# Side-chain preferences of a minibinder against UPF0342 protein KHY51_03425

A phenylalanine projects from a helix of UPF0342 protein KHY51_03425, from Bacillota, and the 65-residue minibinder examined here closes two of its three helices around that ring. Everything said about binding, structures and outcomes alike, comes from computational prediction rather than measurement.

Target sequence: MNVYDQAHGLAQAIKASEEYKQYDQAKKKIKDNEELENMIKDFQSKQFEMQAKQLSGGQLTPEDMAGVQQLYAILLKDPLAASYIEAEMRFSLMMKDVYEILGEATGMGDMLG

Starting binder sequence: SPEEKAEFKKAMQRYSDYVIREVKENPDDSDLEDRLYFEANFKFSQALTYLEQGDYPKAIELFQN

Computed backbone of the complex, before any changes:
Amino acid sequence: MNVYDQAHGLAQAIKASEEYKQYDQAKKKIKDNEELENMIKDFQSKQFEMQAKQLSGGQLTPEDMAGVQQLYAILLKDPLAASYIEAEMRFSLMMKDVYEILGEATGMGDMLG
Amino acid sequence: SPEEKAEFKKAMQRYSDYVIREVKENPDDSDLEDRLYFEANFKFSQALTYLEQGDYPKAIELFQN
Repeated sequence: MNVYDQAHGLAQAIKASEEYKQYDQAKKKIKDNEELENMIKDFQSKQFEMQAKQLSGGQLTPEDMAGVQQLYAILLKDPLAASYIEAEMRFSLMMKDVYEILGEATGMGDMLG
Repeated sequence: SPEEKAEFKKAMQRYSDYVIREVKENPDDSDLEDRLYFEANFKFSQALTYLEQGDYPKAIELFQN
């Protein structure tokens, strides 16, 4: 009935989800390993920069793509890093679905920005 | 419009610089980093939709505040 009450309910459901729990648990384990955490931060930063560049109409160079792919391959060999990357991806997909539902409900799927 | 594309590129550069700076300056604040990257991914998805529609003003607005 009340929009804000429903929004809080949604927030609680998200935090209770398996996707969030696995993401939160994996993140905590990564924070215990400074070297691994730094590699993951570097990977995330490079992904962010590539997406921003591509969206701005810039062209990704072979070096851009190789750098991200090389870090990704290294990270996937570490079970903790692999678990974090998978958990982060699953949680991000769930959140994207939630935002799409809200956009459809307002009748303009691209107006939630 | 070439002018709108240039303005969008500037807005993206400023936003990208802002995000990178915040992450580097707050290395121990993982909640901030999560929030910044989740917000960025959401804005990028919305911007792509606006750009496909040719609505550069709305795409630019996403990254100004």

The phenylalanine, target F48, forms a hydrophobic strip with A52 and L55. The binder's second helix also reaches a charged patch containing target K27, K31 and K41, and a surface running from target F91 through Y99 to the loop bearing D110 and L112. Each candidate is made from, and compared with, the incumbent, meaning the best design so far.

## 1. D28L

Binder D28 lies in the loop between the first two helices and has no lasting contact with the target. Leucine here is predicted to be deleterious, and the binder can no longer be placed reliably. Contacts do not explain this, although aspartate often stabilizes turns.

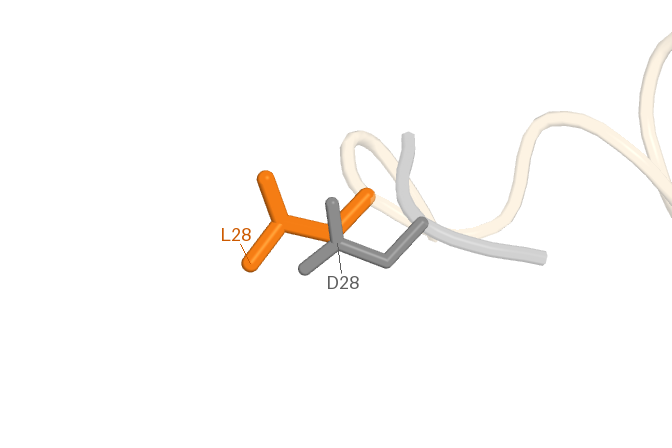
D28L, with the old side chain gray and the new one orange; target residues, blue in the close-ups, are too distant to appear here. Only one of the repeated predictions is pictured each time, with dashes for its possible hydrogen bonds; a bond that most other predictions lack is treated as absent in the text.

## 2. M12I

In the binder's first helix, M12 rests against target A52 and L55. Its replacement by isoleucine is predicted to be neutral. I12 keeps both partners and adds target S56, while binder L51 loses target L55, perhaps an even trade. The substitution is not retained.

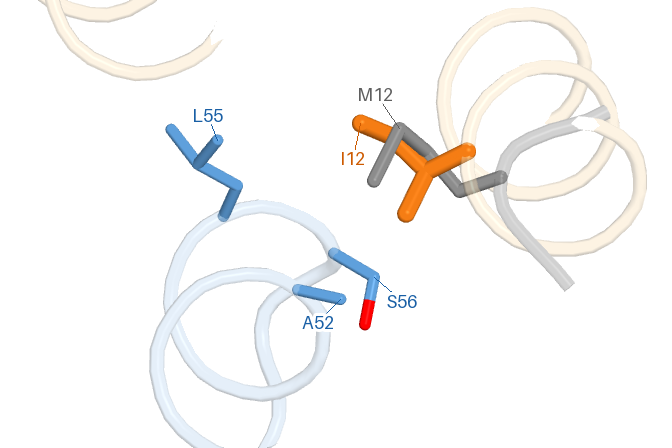
M12I beside target A52, L55 and S56.

## 3. S45Q

This candidate lengthens S45, a second-helix residue that only grazes target K96. The predicted effect is deleterious, with no dependable arrangement of the complex. There may be too little room for glutamine, but the contacts do not establish a cause.

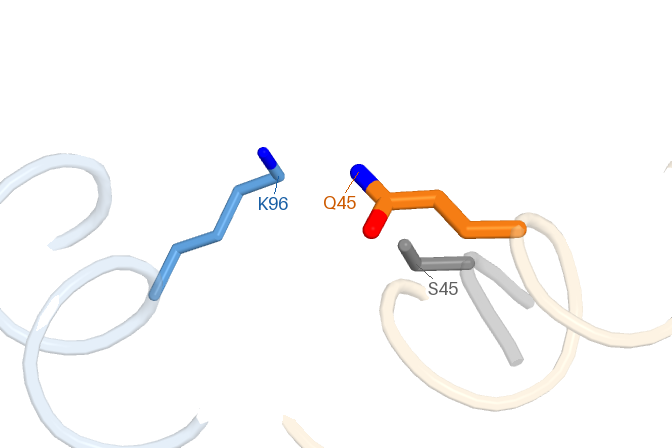
S45Q with target K96.

## 4. K10R

Binder K10, in the first helix, has no consistent partner on the target. Arginine is predicted to be neutral. It finds no partner either and preserves the charge, which probably explains the indifference. K10 stays.

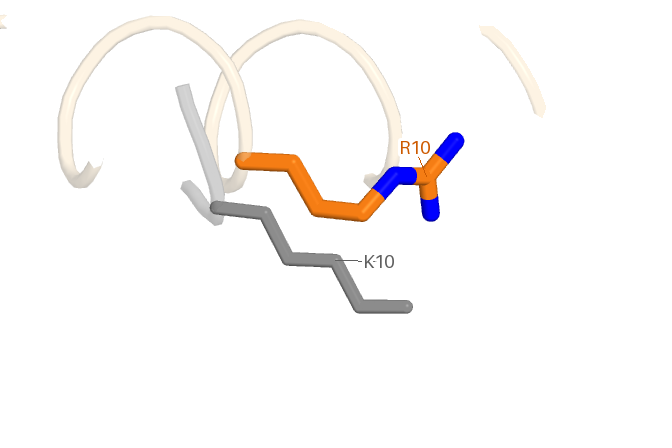
K10R, with no target residue near enough to be drawn.

## 5. N41Y

N41, in the binder's second helix, lightly brushes target Q51. Substituting tyrosine is predicted to make no appreciable difference. Y41 lies against target F48 and Q51 and hydrogen-bonds to the F48 backbone, but binder Y50 loses its packing against target D110. Gain and loss may cancel, and the starting design remains the incumbent.

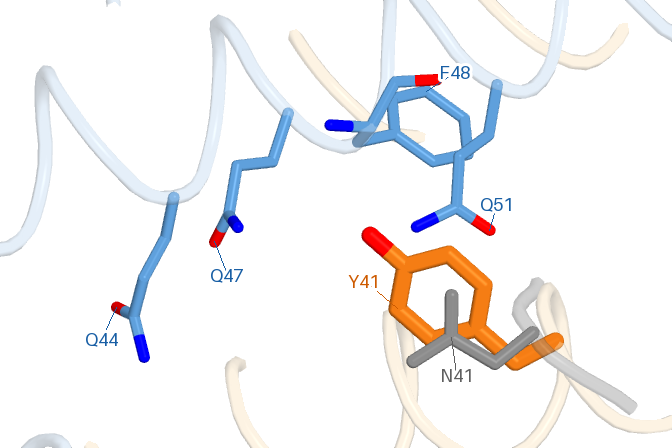
N41Y among target Q44, Q47, F48 and Q51.

## 6. F44W

From the second helix, binder F44 nestles among target F48, Q51, A52 and L55. Enlarging it to tryptophan is predicted to be strongly deleterious. No credible binding geometry emerges, suggesting that the space suits a phenyl ring but cannot accommodate an indole.

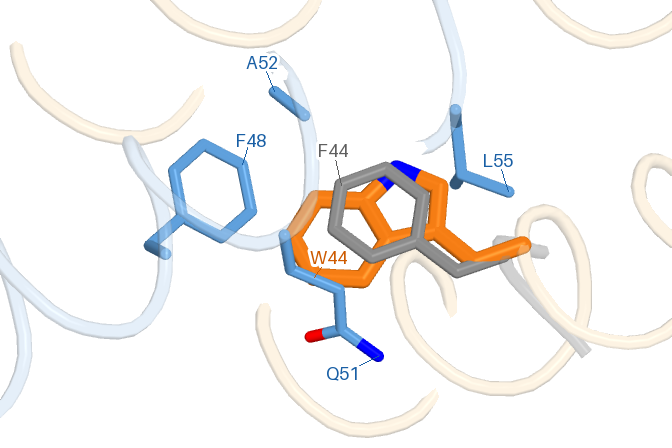
F44W with target F48, Q51, A52 and L55.

## 7. E33I

Early in the second helix, binder E33 lies along target K41 and forms a salt bridge with it. Isoleucine is predicted to be beneficial, and this candidate becomes the incumbent. I33 keeps the packing without the charge pair. A plausible reading is that an exposed salt bridge contributes little in water, whereas isoleucine can shelter the lysine's hydrocarbon stem.

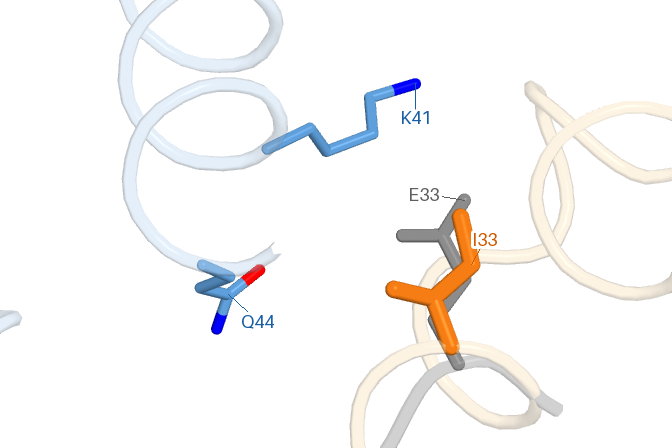
E33I beside target K41 and Q44.

## 8. D34Y+F44L+E61D

In the incumbent, second-helix D34 hydrogen-bonds to target Y23 and Y84 and pairs with K27. Binder F44 occupies the hydrophobic strip, and third-helix E61 sits near the like-charged target D110. Together, the substitutions are predicted to be deleterious.

Y34 contacts target K27, K31, E37 and Y84, with a hydrogen bond to E37. L44 no longer reaches target A52, and D61 has no regular partner. Losing the aspartate's interactions or underfilling the strip could be responsible, but the effects cannot be separated.

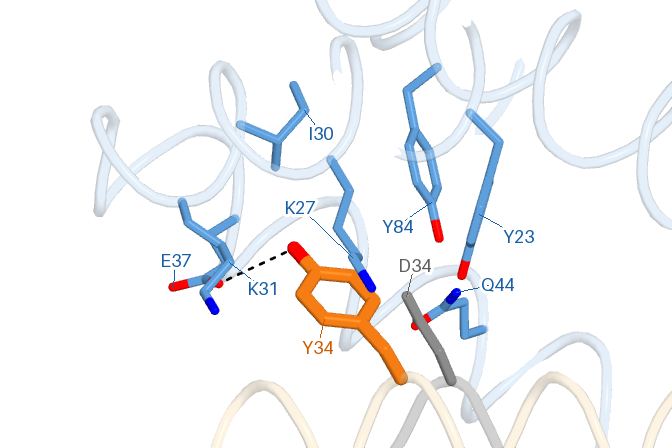
D34Y among target Y23, K27, I30, K31, E37, Q44 and Y84.

## 9. I20Y

Binder I20, in the first helix, leans on target E49. A tyrosine in its place is predicted to be deleterious. Y20 makes no sustained contact, and binder M12 and L51 both lose target L55, so the bulky ring may shift how the helices sit on the strip.

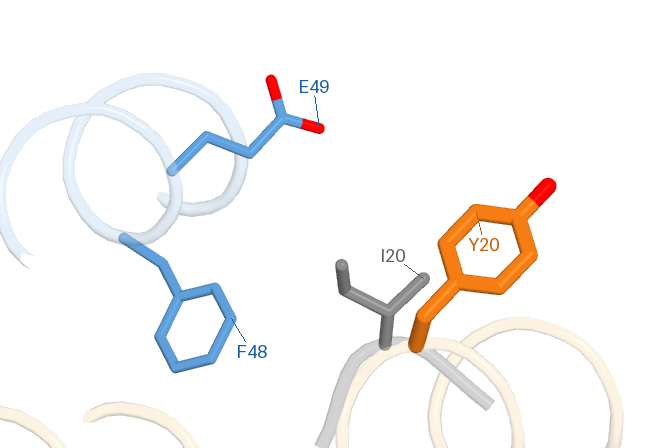
I20Y with target F48 and E49.

## 10. M12A+A40R+Y50W

Binder M12 covers target A52 and L55, while A40 and Y50, in the second helix, touch target F48 and D110 respectively. The combination is predicted to be severely deleterious and leaves the binder's position uncertain. Arginine may crowd F48 where only a methyl group sat, though the smaller A12 or larger W50 could also contribute.

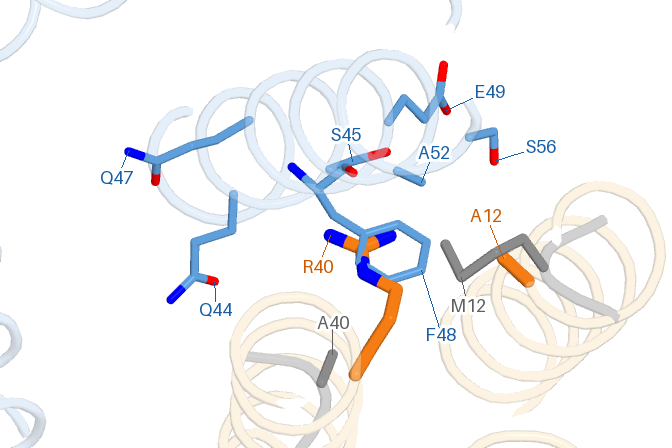
A40R and M12A, laid onto the earlier design's pose, with target Q44, S45, Q47, F48, E49, A52 and S56.

## 11. D34L

Here binder D34, the partner of target Y23, K27 and Y84, changes alone. The prediction is strongly deleterious, with no trustworthy placement of the binder. Leucine has a similar shape but no carboxylate, which suggests that this patch depends on charge pairing and hydrogen bonding. The candidate containing Y34 fits that view.

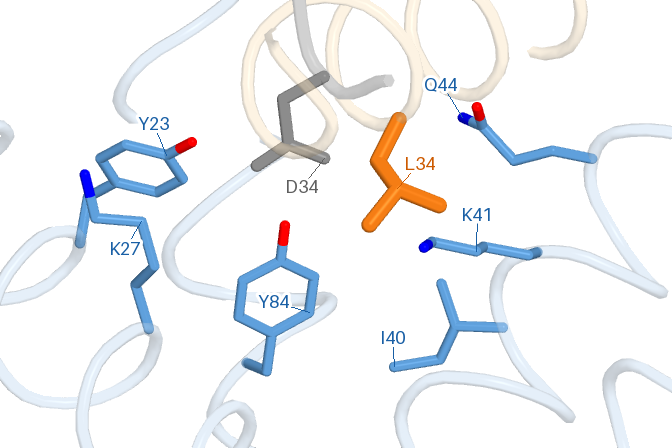
D34L with target Y23, K27, I40, K41, Q44 and Y84.

## 12. F42M

Midway along the second helix, binder F42 contacts target Y99 and L112. Methionine is predicted to be strongly beneficial and joins I33 in the incumbent.

M42 keeps both partners and also reaches target S92, M95 and K96. Its flexible, unbranched chain probably follows a groove that a rigid ring cannot enter. The polar contacts rearrange too: binder D34, for example, gains a salt bridge to target K31 and loses its hydrogen bond to target Y23.

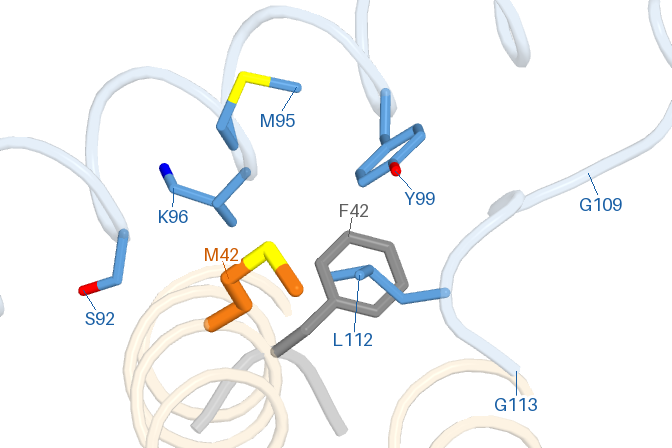
F42M among target S92, M95, K96, Y99, G109, L112 and G113.

## 13. Q46Y+Y50R+L51V

Late in the binder's second helix, Q46 meets target K96 and L112, Y50 rests on and hydrogen-bonds to target D110, and L51 skims target L55. Changing all three is predicted to be highly deleterious. The modelled complex is too uncertain to assign blame, and any attraction between R50 and target D110 is evidently insufficient to rescue it.

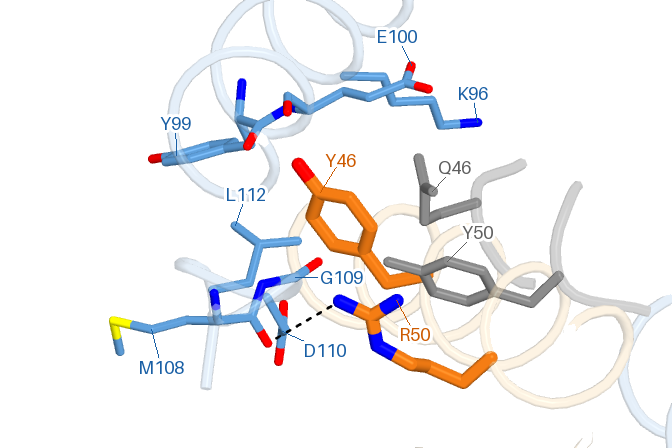
Q46Y and Y50R with target K96, Y99, E100, M108, G109, D110 and L112.

## 14. L48A

Binder L48, also in the second helix, sits against target L55. Truncation to alanine is predicted to be neutral, so the incumbent stands. A48 scarcely reaches L55, and the contact is probably dispensable because other binder side chains cover that leucine.

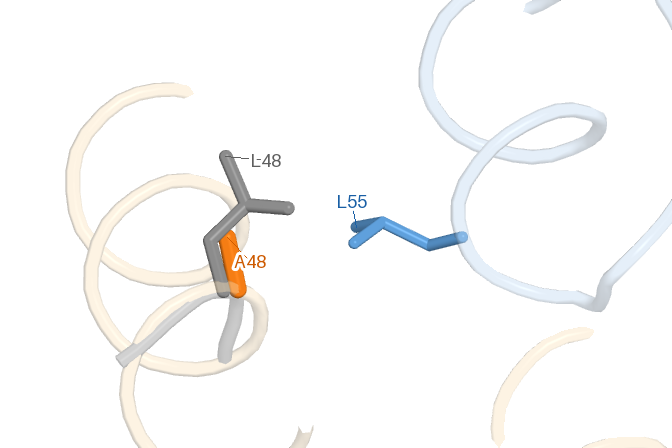
L48A beside target L55.

## 15. I20K+L48A+E61A

Binder I20 touches target E49, L48 touches target L55, and E61 makes glancing contact with target G113. This set is predicted to be beneficial, and all three substitutions are carried forward.

K20 preserves the packing against E49 and adds a salt bridge, while both alanines make only marginal contact. Since L48A alone appears neutral, the gain plausibly comes from the new charge pair, from removing an acid near the target's D110 loop, or from both.

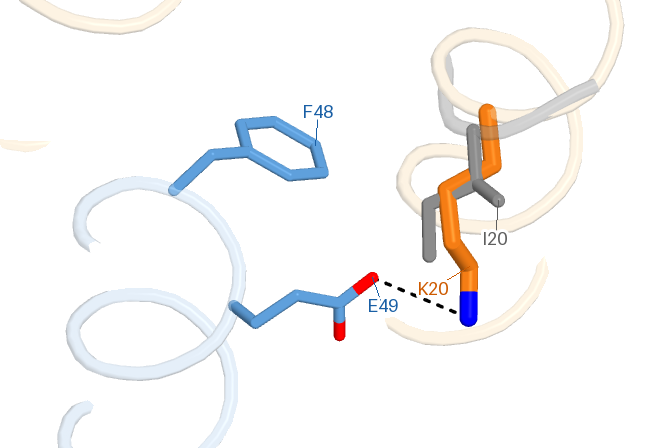
I20K with target F48 and E49.

## 16. F44N

A small amide replaces binder F44, the ring lodged among target F48, Q51, A52 and L55. The result is predicted to be deleterious. N44 hydrogen-bonds to Q51 and still meets L55 but gives up F48 and A52. The polar bond apparently cannot repay the loss of well-fitted hydrophobic surface.

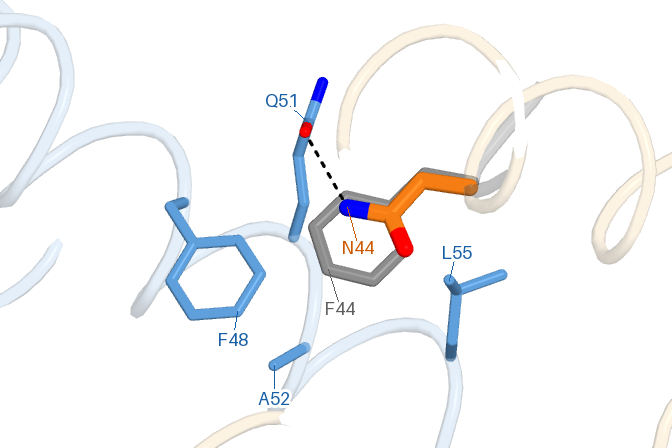
F44N among target F48, Q51, A52 and L55.

## 17. F8Y+L51F+N65E

First-helix F8 and second-helix L51 both contact target L55, and the binder's terminal N65 lies against target G113. The three substitutions are predicted to be strongly deleterious.

Y8 retains L55 and hydrogen-bonds to its backbone, E65 retains G113, and F51 disengages. Binder Y15 also loses target F48. Disturbed packing along the strip, or added negative charge near the D110 loop, may be the cause, but neither is isolated.

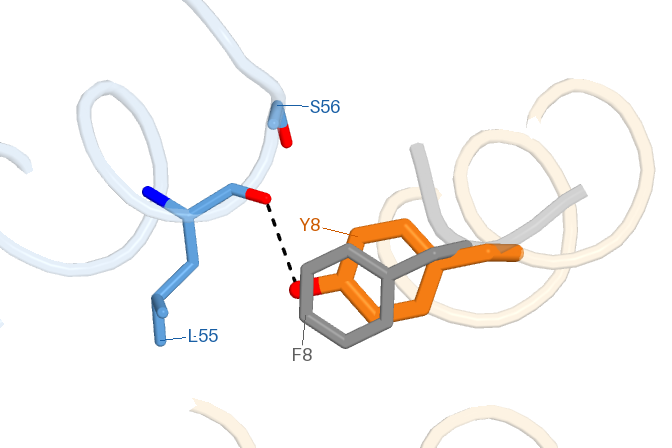
F8Y beside target L55 and S56.

## 18. S30Y+M42I+L51Y

At the start of the second helix, binder S30 hydrogen-bonds to target K31 and E37. M42 spans target S92, M95, K96, Y99 and L112, and L51 meets target L55. A deleterious effect is predicted for this candidate.

Y30 lies against target E37, N38 and K41, hydrogen-bonding to N38. I42 keeps only K96 and Y99, and Y51 has no stable partner. The shorter reach of branched isoleucine is a reasonable explanation, although either tyrosine may share responsibility.

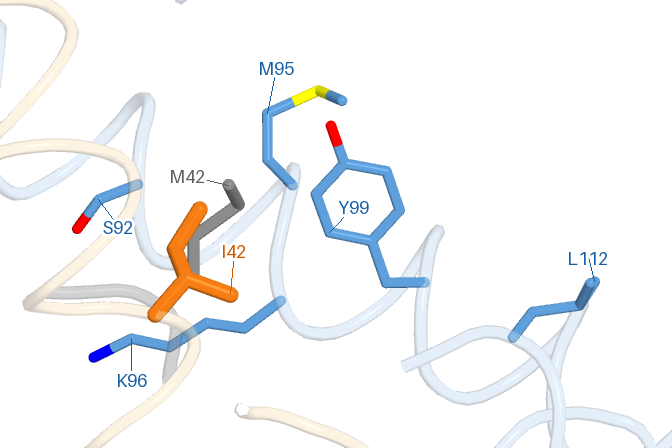
M42I with target S92, M95, K96, Y99 and L112.

## 19. F44H+L62K+N65G

Binder F44 sits in the hydrophobic strip, third-helix L62 rests on target D110 and L112, and N65 touches target G113. Replacing them together is predicted to be severely deleterious.

H44 keeps the phenylalanine's partners and hydrogen-bonds to target Q51. K62 contacts D110 and bonds to the L112 backbone, G65 loses contact, and binder Y15 leaves target F48. Polar groups in formerly hydrophobic positions may cost more to desolvate than their hydrogen bonds return, though the individual contributions are unresolved.

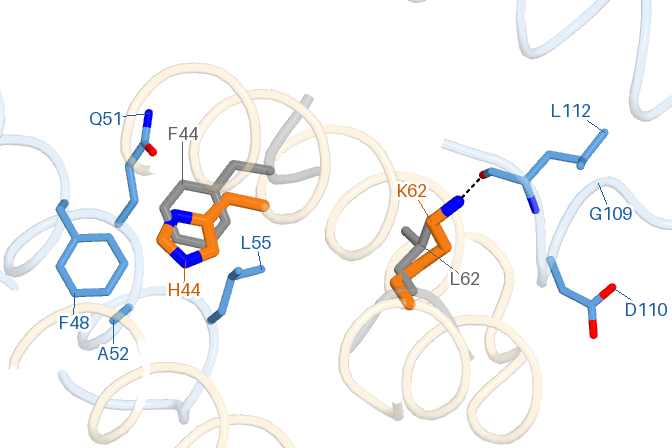
F44H and L62K with target F48, Q51, A52, L55, G109, D110 and L112.

## What the target wants from a binder

The best design overall is candidate 15, which carries I20K+E33I+F42M+L48A+E61A. It ranks far above the starting design, and its interface is predicted with confidence.

Final binder sequence: SPEEKAEFKKAMQRYSDYVKREVKENPDDSDLIDRLYFEANMKFSQAATYLEQGDYPKAIALFQN

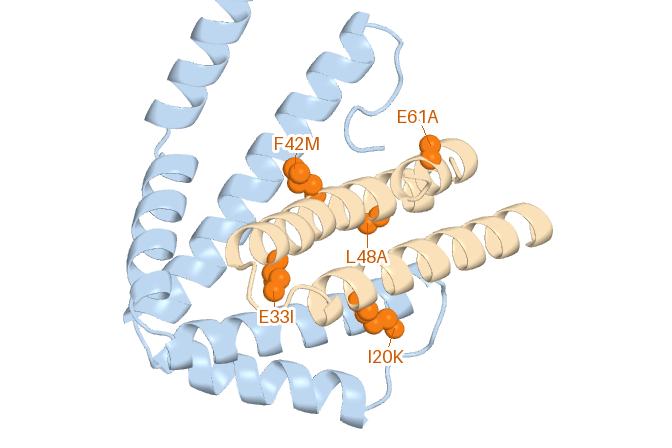
The final complex, with the target pale blue, the binder pale orange and the side chains that differ from the start as orange spheres.

The predictions favor closely fitted hydrophobic cover for the target's F48–A52–L55 strip. Binder F44 is central, and every candidate with a larger, aliphatic or polar replacement fares worse. Binder Y15, S16, V19, Y37 and A40 surround target F48, while F8, M12 and L51 cover target L55. Position 12 tolerates isoleucine and position 48 alanine. Against target S92, M95, K96, Y99 and L112, the preferred residue at binder position 42 is flexible methionine.

At the polar margins, the predictions favor aspartate at binder position 34, facing target K27 and K31, and isoleucine at 33, along target K41. Lysine at 20, opposite target E49, and alanine at 61 are supported only as part of a combination.

The computed results argue against leucine at binder positions 28 and 34, tyrosine at 20 and glutamine at 45. Less certainly, because the evidence comes from combined substitutions, they discourage arginine at 40, isoleucine at 42 and aromatic rings at 51. Above all, they favor preserving a snug hydrophobic fit over trading it for additional hydrogen bonds.